# Fitting a helical minibinder to a DUF6504 family protein

The binder covers a stretch of beta strands on the target, where charged side chains lie among nonpolar ones, and an adjoining loop that carries two neighbouring tryptophans. The target is a DUF6504 family protein from Alicyclobacillus, and the sequence shown may be one domain of it.

Target sequence: MSRIVERPIQSIQTNDRGEPVAWLDRGVTHRVVEILDAWREAGNWWEDEPNRAMYRVLTSENYVYDLEESEGKWKVYKVWD

The 87-residue minibinder meets this surface with two helices.

Starting binder sequence: GPSEEERLEVLKQVHAKIKAILRRRTRRVEALARGLGAAERRELYAAHARVFRRYSQFRYNLKQEFLSGAFSDEAYRRAKEFLAQPQ

All structures and binding effects here are calculated, and only experiments could confirm them. Each trial mutates the reference, meaning the best design so far, and is compared with it.

## The tryptophan loop and the neighbouring strands

Trial 1 makes two mutations in the binder, K to N at position 12 and R to Y at position 59. K12, on helix 1, rests against target W46, while R59, on helix 2, only grazes target A42. Predicted affinity decreases, and the starting design remains the reference. The variant cannot be placed reliably on the target. Asparagine may be too short to cover the tryptophan as lysine does, but either mutation could be responsible.

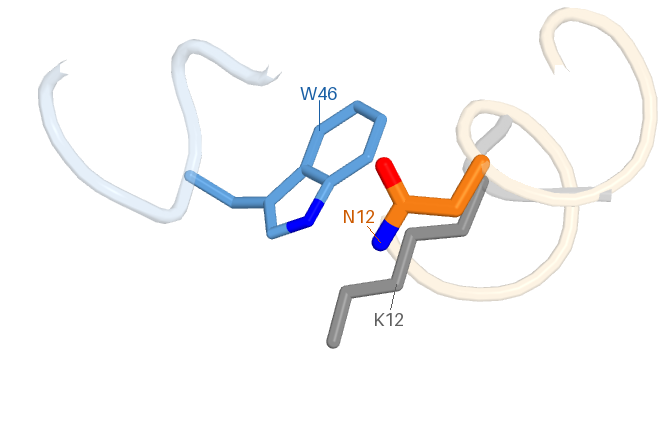
K to N at position 12 near target W46, with the variant laid onto the earlier pose; in the close-ups the old side chain is gray, the new one orange and target residues blue. Only one of the repeated predictions is pictured each time, with dashes for its possible hydrogen bonds; the text goes by what most predictions agree on, which may be fewer bonds.

Trial 2 changes R to H at position 53 in helix 2, where the arginine lies against target D37 and forms a salt bridge with it. The calculation disfavors the mutation, and no dependable binding arrangement emerges. Histidine is shorter and mostly uncharged at neutral pH, so it is probably a poor partner for the aspartate.

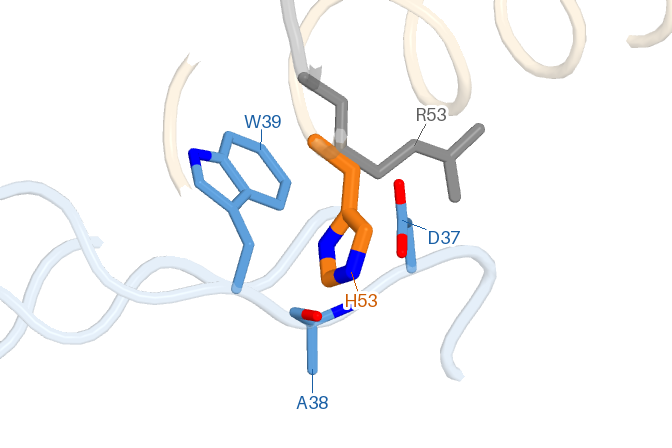
R to H at position 53, with target D37, A38 and W39.

Trial 3 combines Y to E at position 45 with R to F at position 59. Binder Y45 sits against target M1 and W80, and R59 brushes target A42. The pair is predicted to weaken binding and leaves the binder's placement uncertain. A carboxylate would plausibly be uncomfortable against methionine and tryptophan, although its effect cannot be separated from that of the phenylalanine.

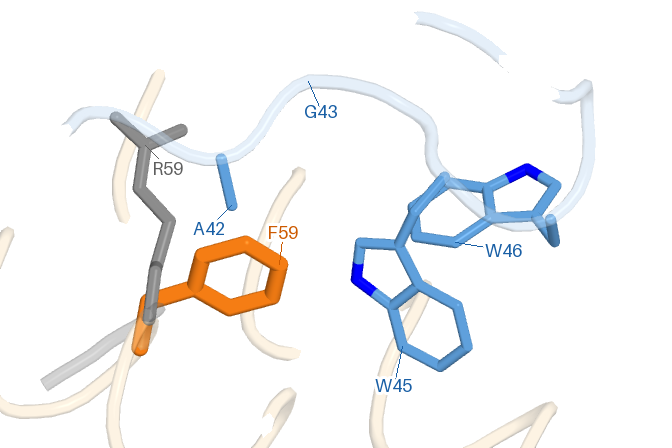
R to F at position 59 near target A42, G43, W45 and W46, with the variant laid onto the earlier pose.

In trial 4 the mutation is L to F at position 8, a helix 1 leucine that contacts target W45. The predicted effect is negative. The model is too uncertain to show where the new ring goes, but a larger, flatter side chain may fit poorly in the space that leucine fills.

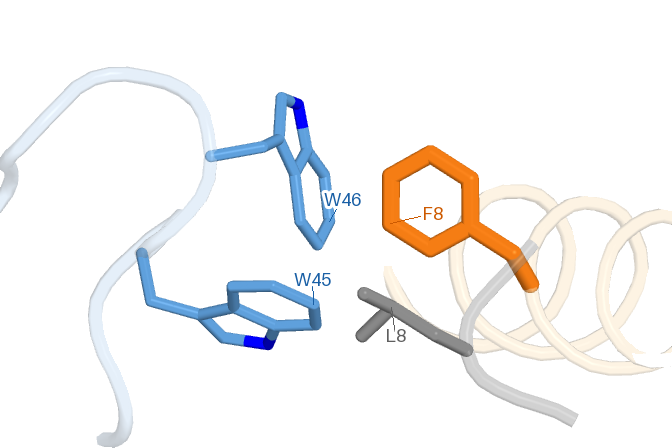
L to F at position 8, beside target W45 and W46.

Trial 5 changes Y to I at position 45, replacing the ring that touches target M1 and W80. Predicted affinity is essentially unchanged, and the reference stays. No contacts can be trusted for the isoleucine, so the result only hints that a nonpolar side chain can stand in for tyrosine here.

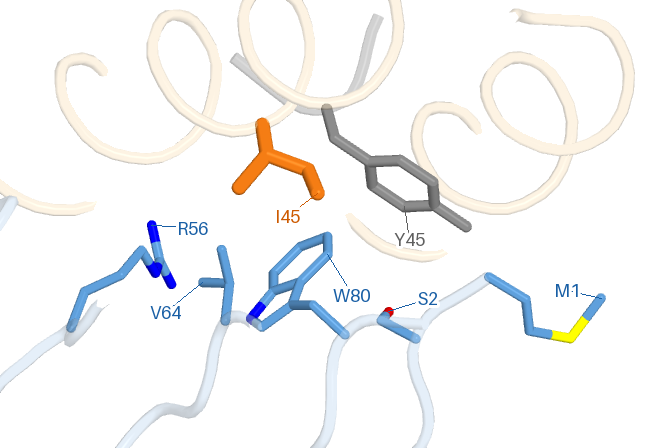
Y to I at position 45, with target M1, S2, R56, V64 and W80.

Trial 6 changes K to W at position 12, where lysine leans on target W46. This variant is inferior by the score and has no well-defined position on the target. Two tryptophans can stack, but lysine's flexible chain and positive charge may suit this particular ring better than a rigid, bulky partner does.

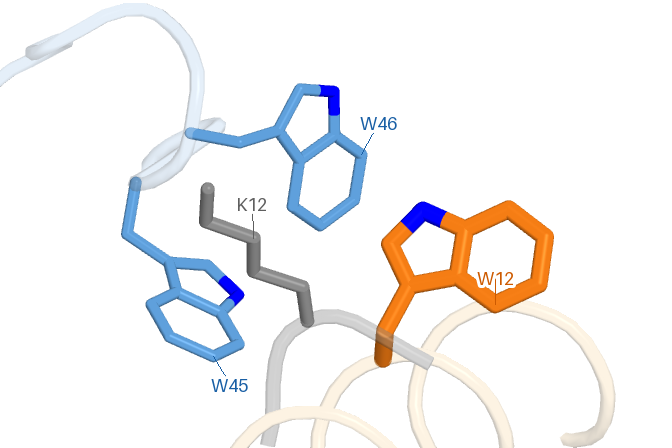
K to W at position 12, beside target W45 and W46.

## Around W45 and the middle of helix 2

Trial 7 changes L to M at position 67, a helix 2 leucine that touches target W45. Predicted affinity increases greatly, and the variant becomes the reference. M67 touches the same tryptophan, and the contact changes appear elsewhere. Binder Y45 gains a backbone hydrogen bond to target R56 and packing against target V64, and binder H48 also hydrogen bonds to R56. Meanwhile binder Y60 and K63 lose their contacts with target N51. Methionine is unbranched and flexible, and its sulfur sits well against aromatic rings, so it may adapt to W45 in a way that lets the whole helix settle.

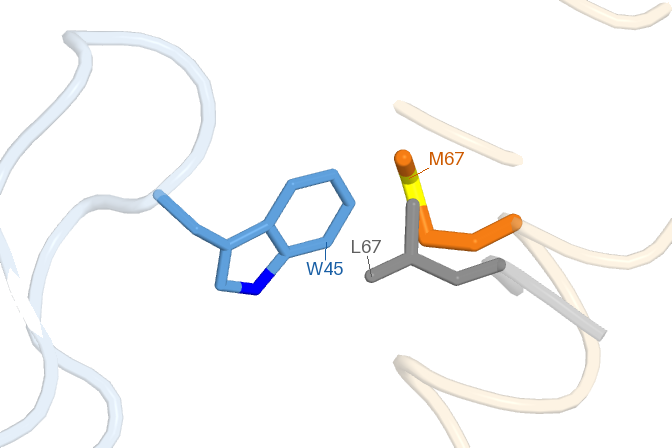
L to M at position 67, next to target W45.

Trial 8 changes Q to E at position 57, a helix 2 site with no consistent contact with the target. The calculation favors the mutation, which joins M67 in the reference. E57 has no consistent contact in this model either. Binder L8 now reaches target W46, and binder Y60 gains packing on target A42 and a hydrogen bond to N51. Binder H15 leaves target G43 and W46, and binder S56 loses a hydrogen bond to the backbone of target R40. The effect may be indirect, since the contacts offer no clear explanation.

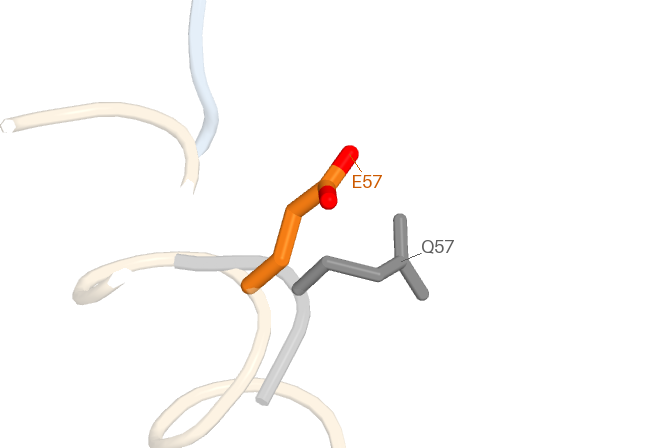
Q to E at position 57, with no target residue close enough to be drawn.

Trial 9 changes R to N at position 53. In the current reference this arginine pairs with target D37 and lies against target W39. The mutation is predicted to weaken binding severely, and the binder's placement becomes unreliable. Asparagine, like histidine, lacks arginine's reach and dependable positive charge, which suggests that the site needs both.

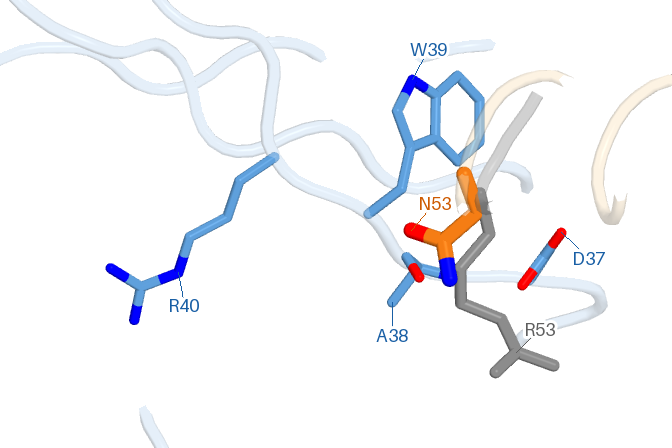
R to N at position 53, with target D37, A38, W39 and R40.

Trial 10 changes L to K at position 8, where the leucine now touches both target W45 and W46. Predicted affinity falls sharply, with no trustworthy model of the complex. Taken with the phenylalanine result, this points to a site that prefers a compact, nonpolar side chain and copes badly with extra bulk or charge.

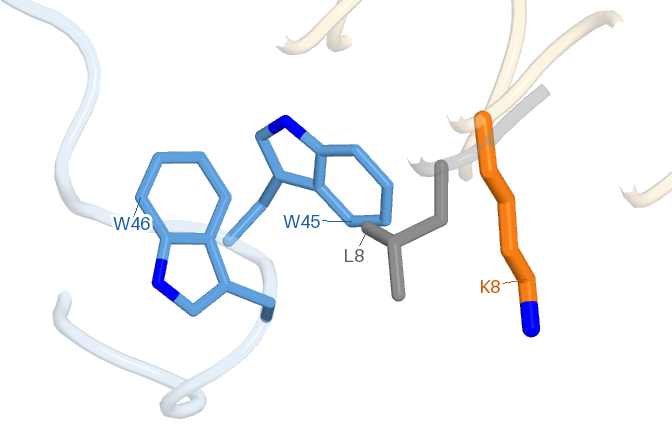
L to K at position 8, beside target W45 and W46.

## Helix 2 across the strands

Trial 11 changes F to K at position 52, whose ring rests on target W39. The calculation strongly disfavors it. K52 still touches W39 and adds a salt bridge to target D37, but the binder shifts on the target. Binder H15 gains contacts with target A42, G43 and W46, while binder L8 loses W46 and binder E30 loses contacts with target M1 and S2. The new ion pair apparently does not pay for putting a charge at a nonpolar contact and disturbing the fit elsewhere.

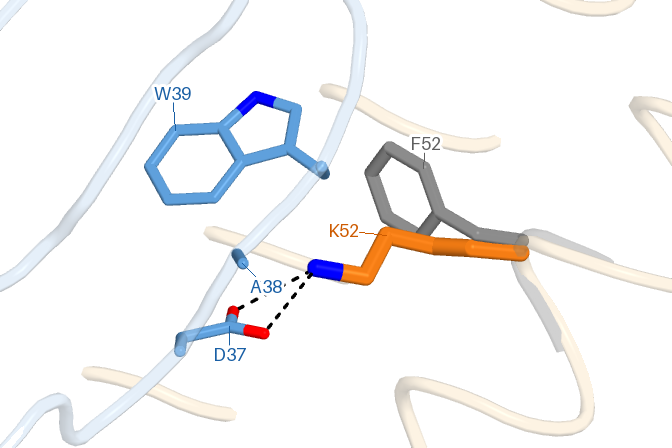
F to K at position 52 near target D37, A38 and W39, with the old binder laid onto the new pose.

Trial 12 changes R to G at position 42. This arginine forms a salt bridge with target E34 and lies across target L36 and L58. The predicted effect is about neutral, and the mutation is not kept. Glycine retains only a faint contact with L36, so the arginine's interactions seem to add little overall, perhaps because water competes well for this ion pair.

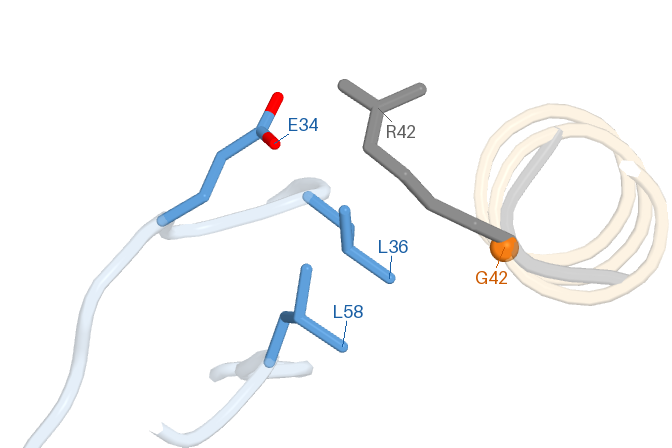
R to G at position 42, with target E34, L36 and L58.

Trial 13 pairs Y to L at position 45 with F to V at position 52. Binder Y45 contacts target V64 and W80 and hydrogen bonds through its backbone to target R56, while F52 covers target W39. Together the mutations are predicted to strengthen binding, and both enter the reference. L45 and V52 keep the same partners. Binder R41 gains a hydrogen bond to the backbone of target W80, and binder S56 comes against W39. Smaller nonpolar side chains may let helix 2 sit closer to the strands, though neither mutation can be credited alone.

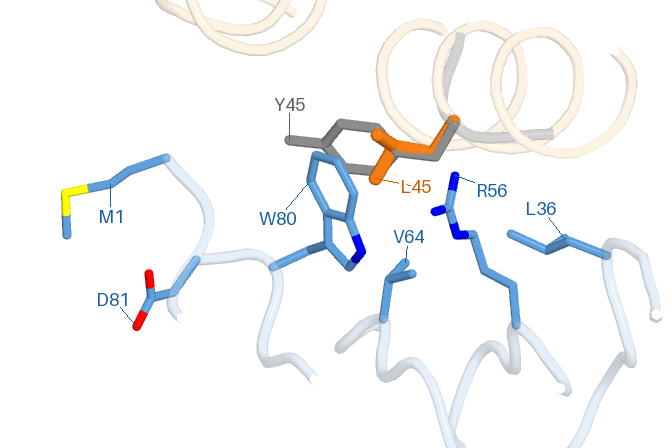
Y to L at position 45, with target M1, L36, R56, V64, W80 and D81.

## From the loop's edge to W80 and W39

Trial 14 changes H to F at position 15 in helix 1, where the histidine currently touches target N44. The calculation rates the two designs about equally, so histidine stays. F15 contacts target A42, W45 and W46. However, binder E57, which in the current reference reaches target R40, loses its packing and its hydrogen bond to that residue's backbone. The gains and losses may cancel.

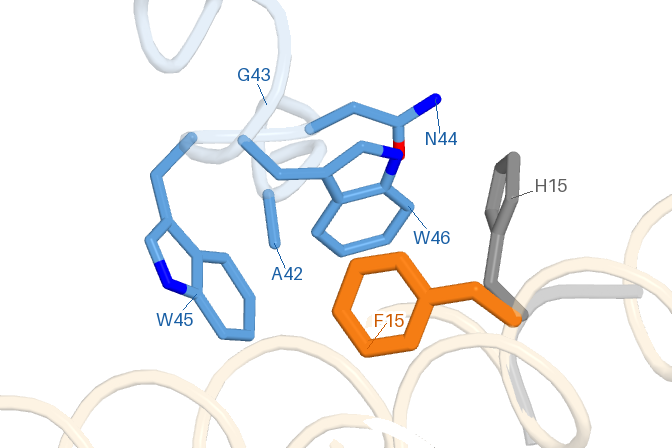
H to F at position 15, with target A42, G43, N44, W45 and W46.

Trial 15 reverses a charge, E to K at position 57. The glutamate lies against target R40, forming a salt bridge with it and a hydrogen bond to its backbone. Predicted affinity hardly moves, and E57 is retained. K57 has no lasting target contact, and binder S56 comes off target W39, but binder Y60 gains a hydrogen bond to R40 and contact with target E41. Tyrosine may be compensating. In any case, the salt bridge looks dispensable and is a doubtful explanation for the gain in trial 8.

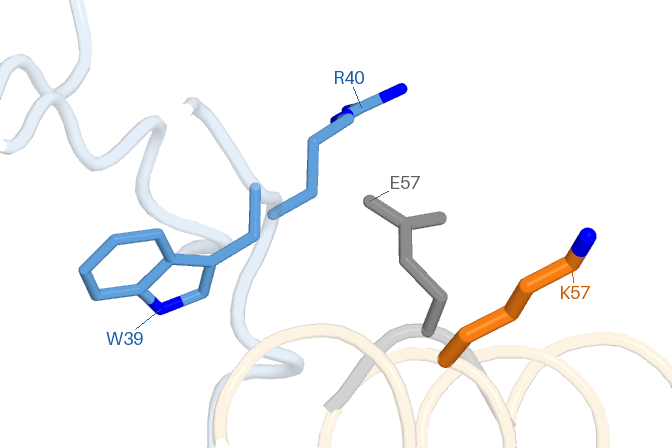
E to K at position 57, with target W39 and R40.

Trial 16 changes R to Y at position 59, this time alone. The arginine now hydrogen bonds to target N44 and to the backbone of target A42. Binding is predicted to stay much the same, and the reference is unchanged. Y59 keeps a hydrogen bond to N44 and lays its ring on A42, which may replace the lost backbone bond. Binder Y60 picks up target E41, while binder S56 loses W39. This tolerance casts some suspicion on N12 in trial 1, although the binder has changed since then.

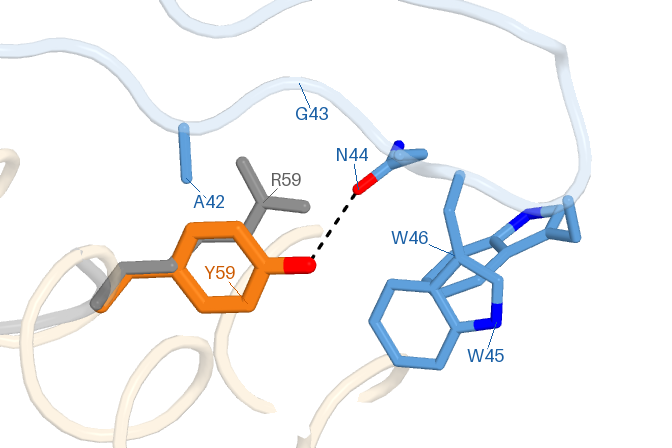
R to Y at position 59, with target A42, G43, N44, W45 and W46.

Trial 17 changes L to F at position 45, where leucine touches target V64 and W80 and its backbone bonds to target R56. The variant is level with the reference by the score and is not adopted. F45 preserves all these contacts, though binder R41 loses its hydrogen bond to the W80 backbone. The site appears to accept nonpolar side chains of several shapes.

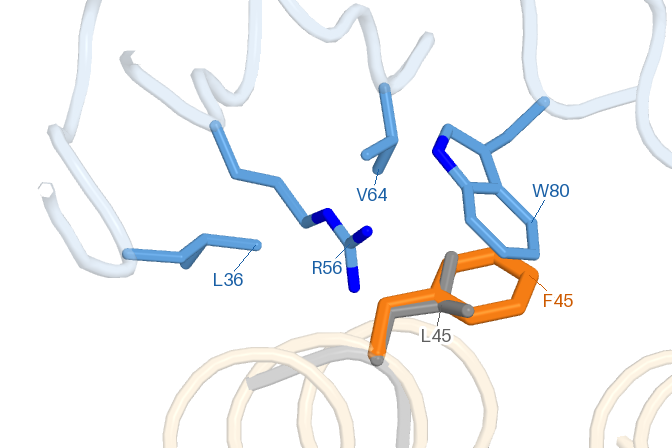
L to F at position 45, with target L36, R56, V64 and W80.

Trial 18 changes V to M at position 52, where valine sits on target W39. The calculation shows no clear preference, and valine stays. Methionine contacts the same tryptophan, suggesting that nonpolar character matters more here than exact length.

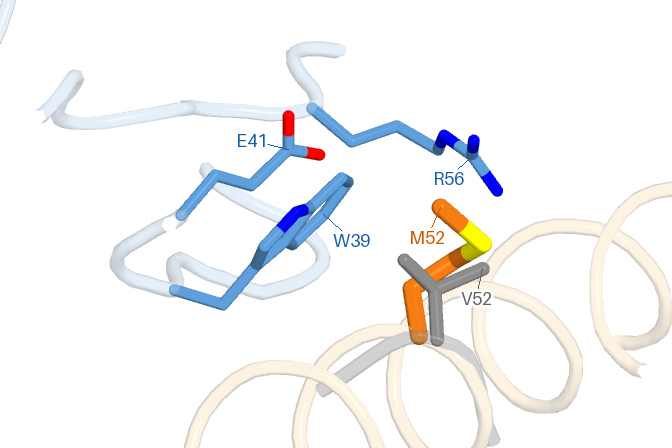
V to M at position 52, with target W39, E41 and R56.

## What the target wants from a binder

The best design is the one from trial 13, carrying Y to L at position 45, F to V at position 52, Q to E at position 57 and L to M at position 67. Its predicted affinity is far higher than that of the starting design, and its interface is modelled with confidence.

Final binder sequence: GPSEEERLEVLKQVHAKIKAILRRRTRRVEALARGLGAAERRELLAAHARVVRRYSEFRYNLKQEFMSGAFSDEAYRRAKEFLAQPQ

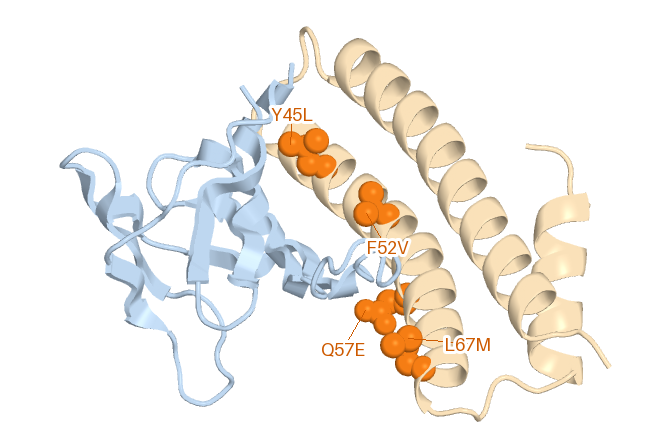
The whole final complex, with the target pale blue, the binder pale orange and the side chains that differ from the start as orange spheres.

The predictions favor close, mostly nonpolar cover for the target's tryptophans. Binder L8, L11, F66 and M67 gather around target W45, and L8 and K12 meet W46. Methionine is preferred to leucine at position 67. Position 8 favors leucine over phenylalanine or lysine, and position 12 favors lysine over tryptophan. Binder Y60 and K63 add hydrogen bonds to target N51, though they, like L11 and F66, were never mutated.

Along the strands, the predictions favor arginine at binder position 53, reaching target D37 and W39. They also favor nonpolar side chains at position 52, against W39, and at position 45, against target V64 and W80. Leucine at 45 with valine at 52 serves well, and phenylalanine at 45 or methionine at 52 does about equally. Glutamate is preferred to glutamine at 57, but its negative charge does not appear essential, and positions 15, 42 and 59 also show some freedom.

The changes to avoid, by these calculations, are a shorter, neutral residue at 53, extra bulk at 8 or 12, and lysine at 8 or 52, even when that lysine offers a new salt bridge.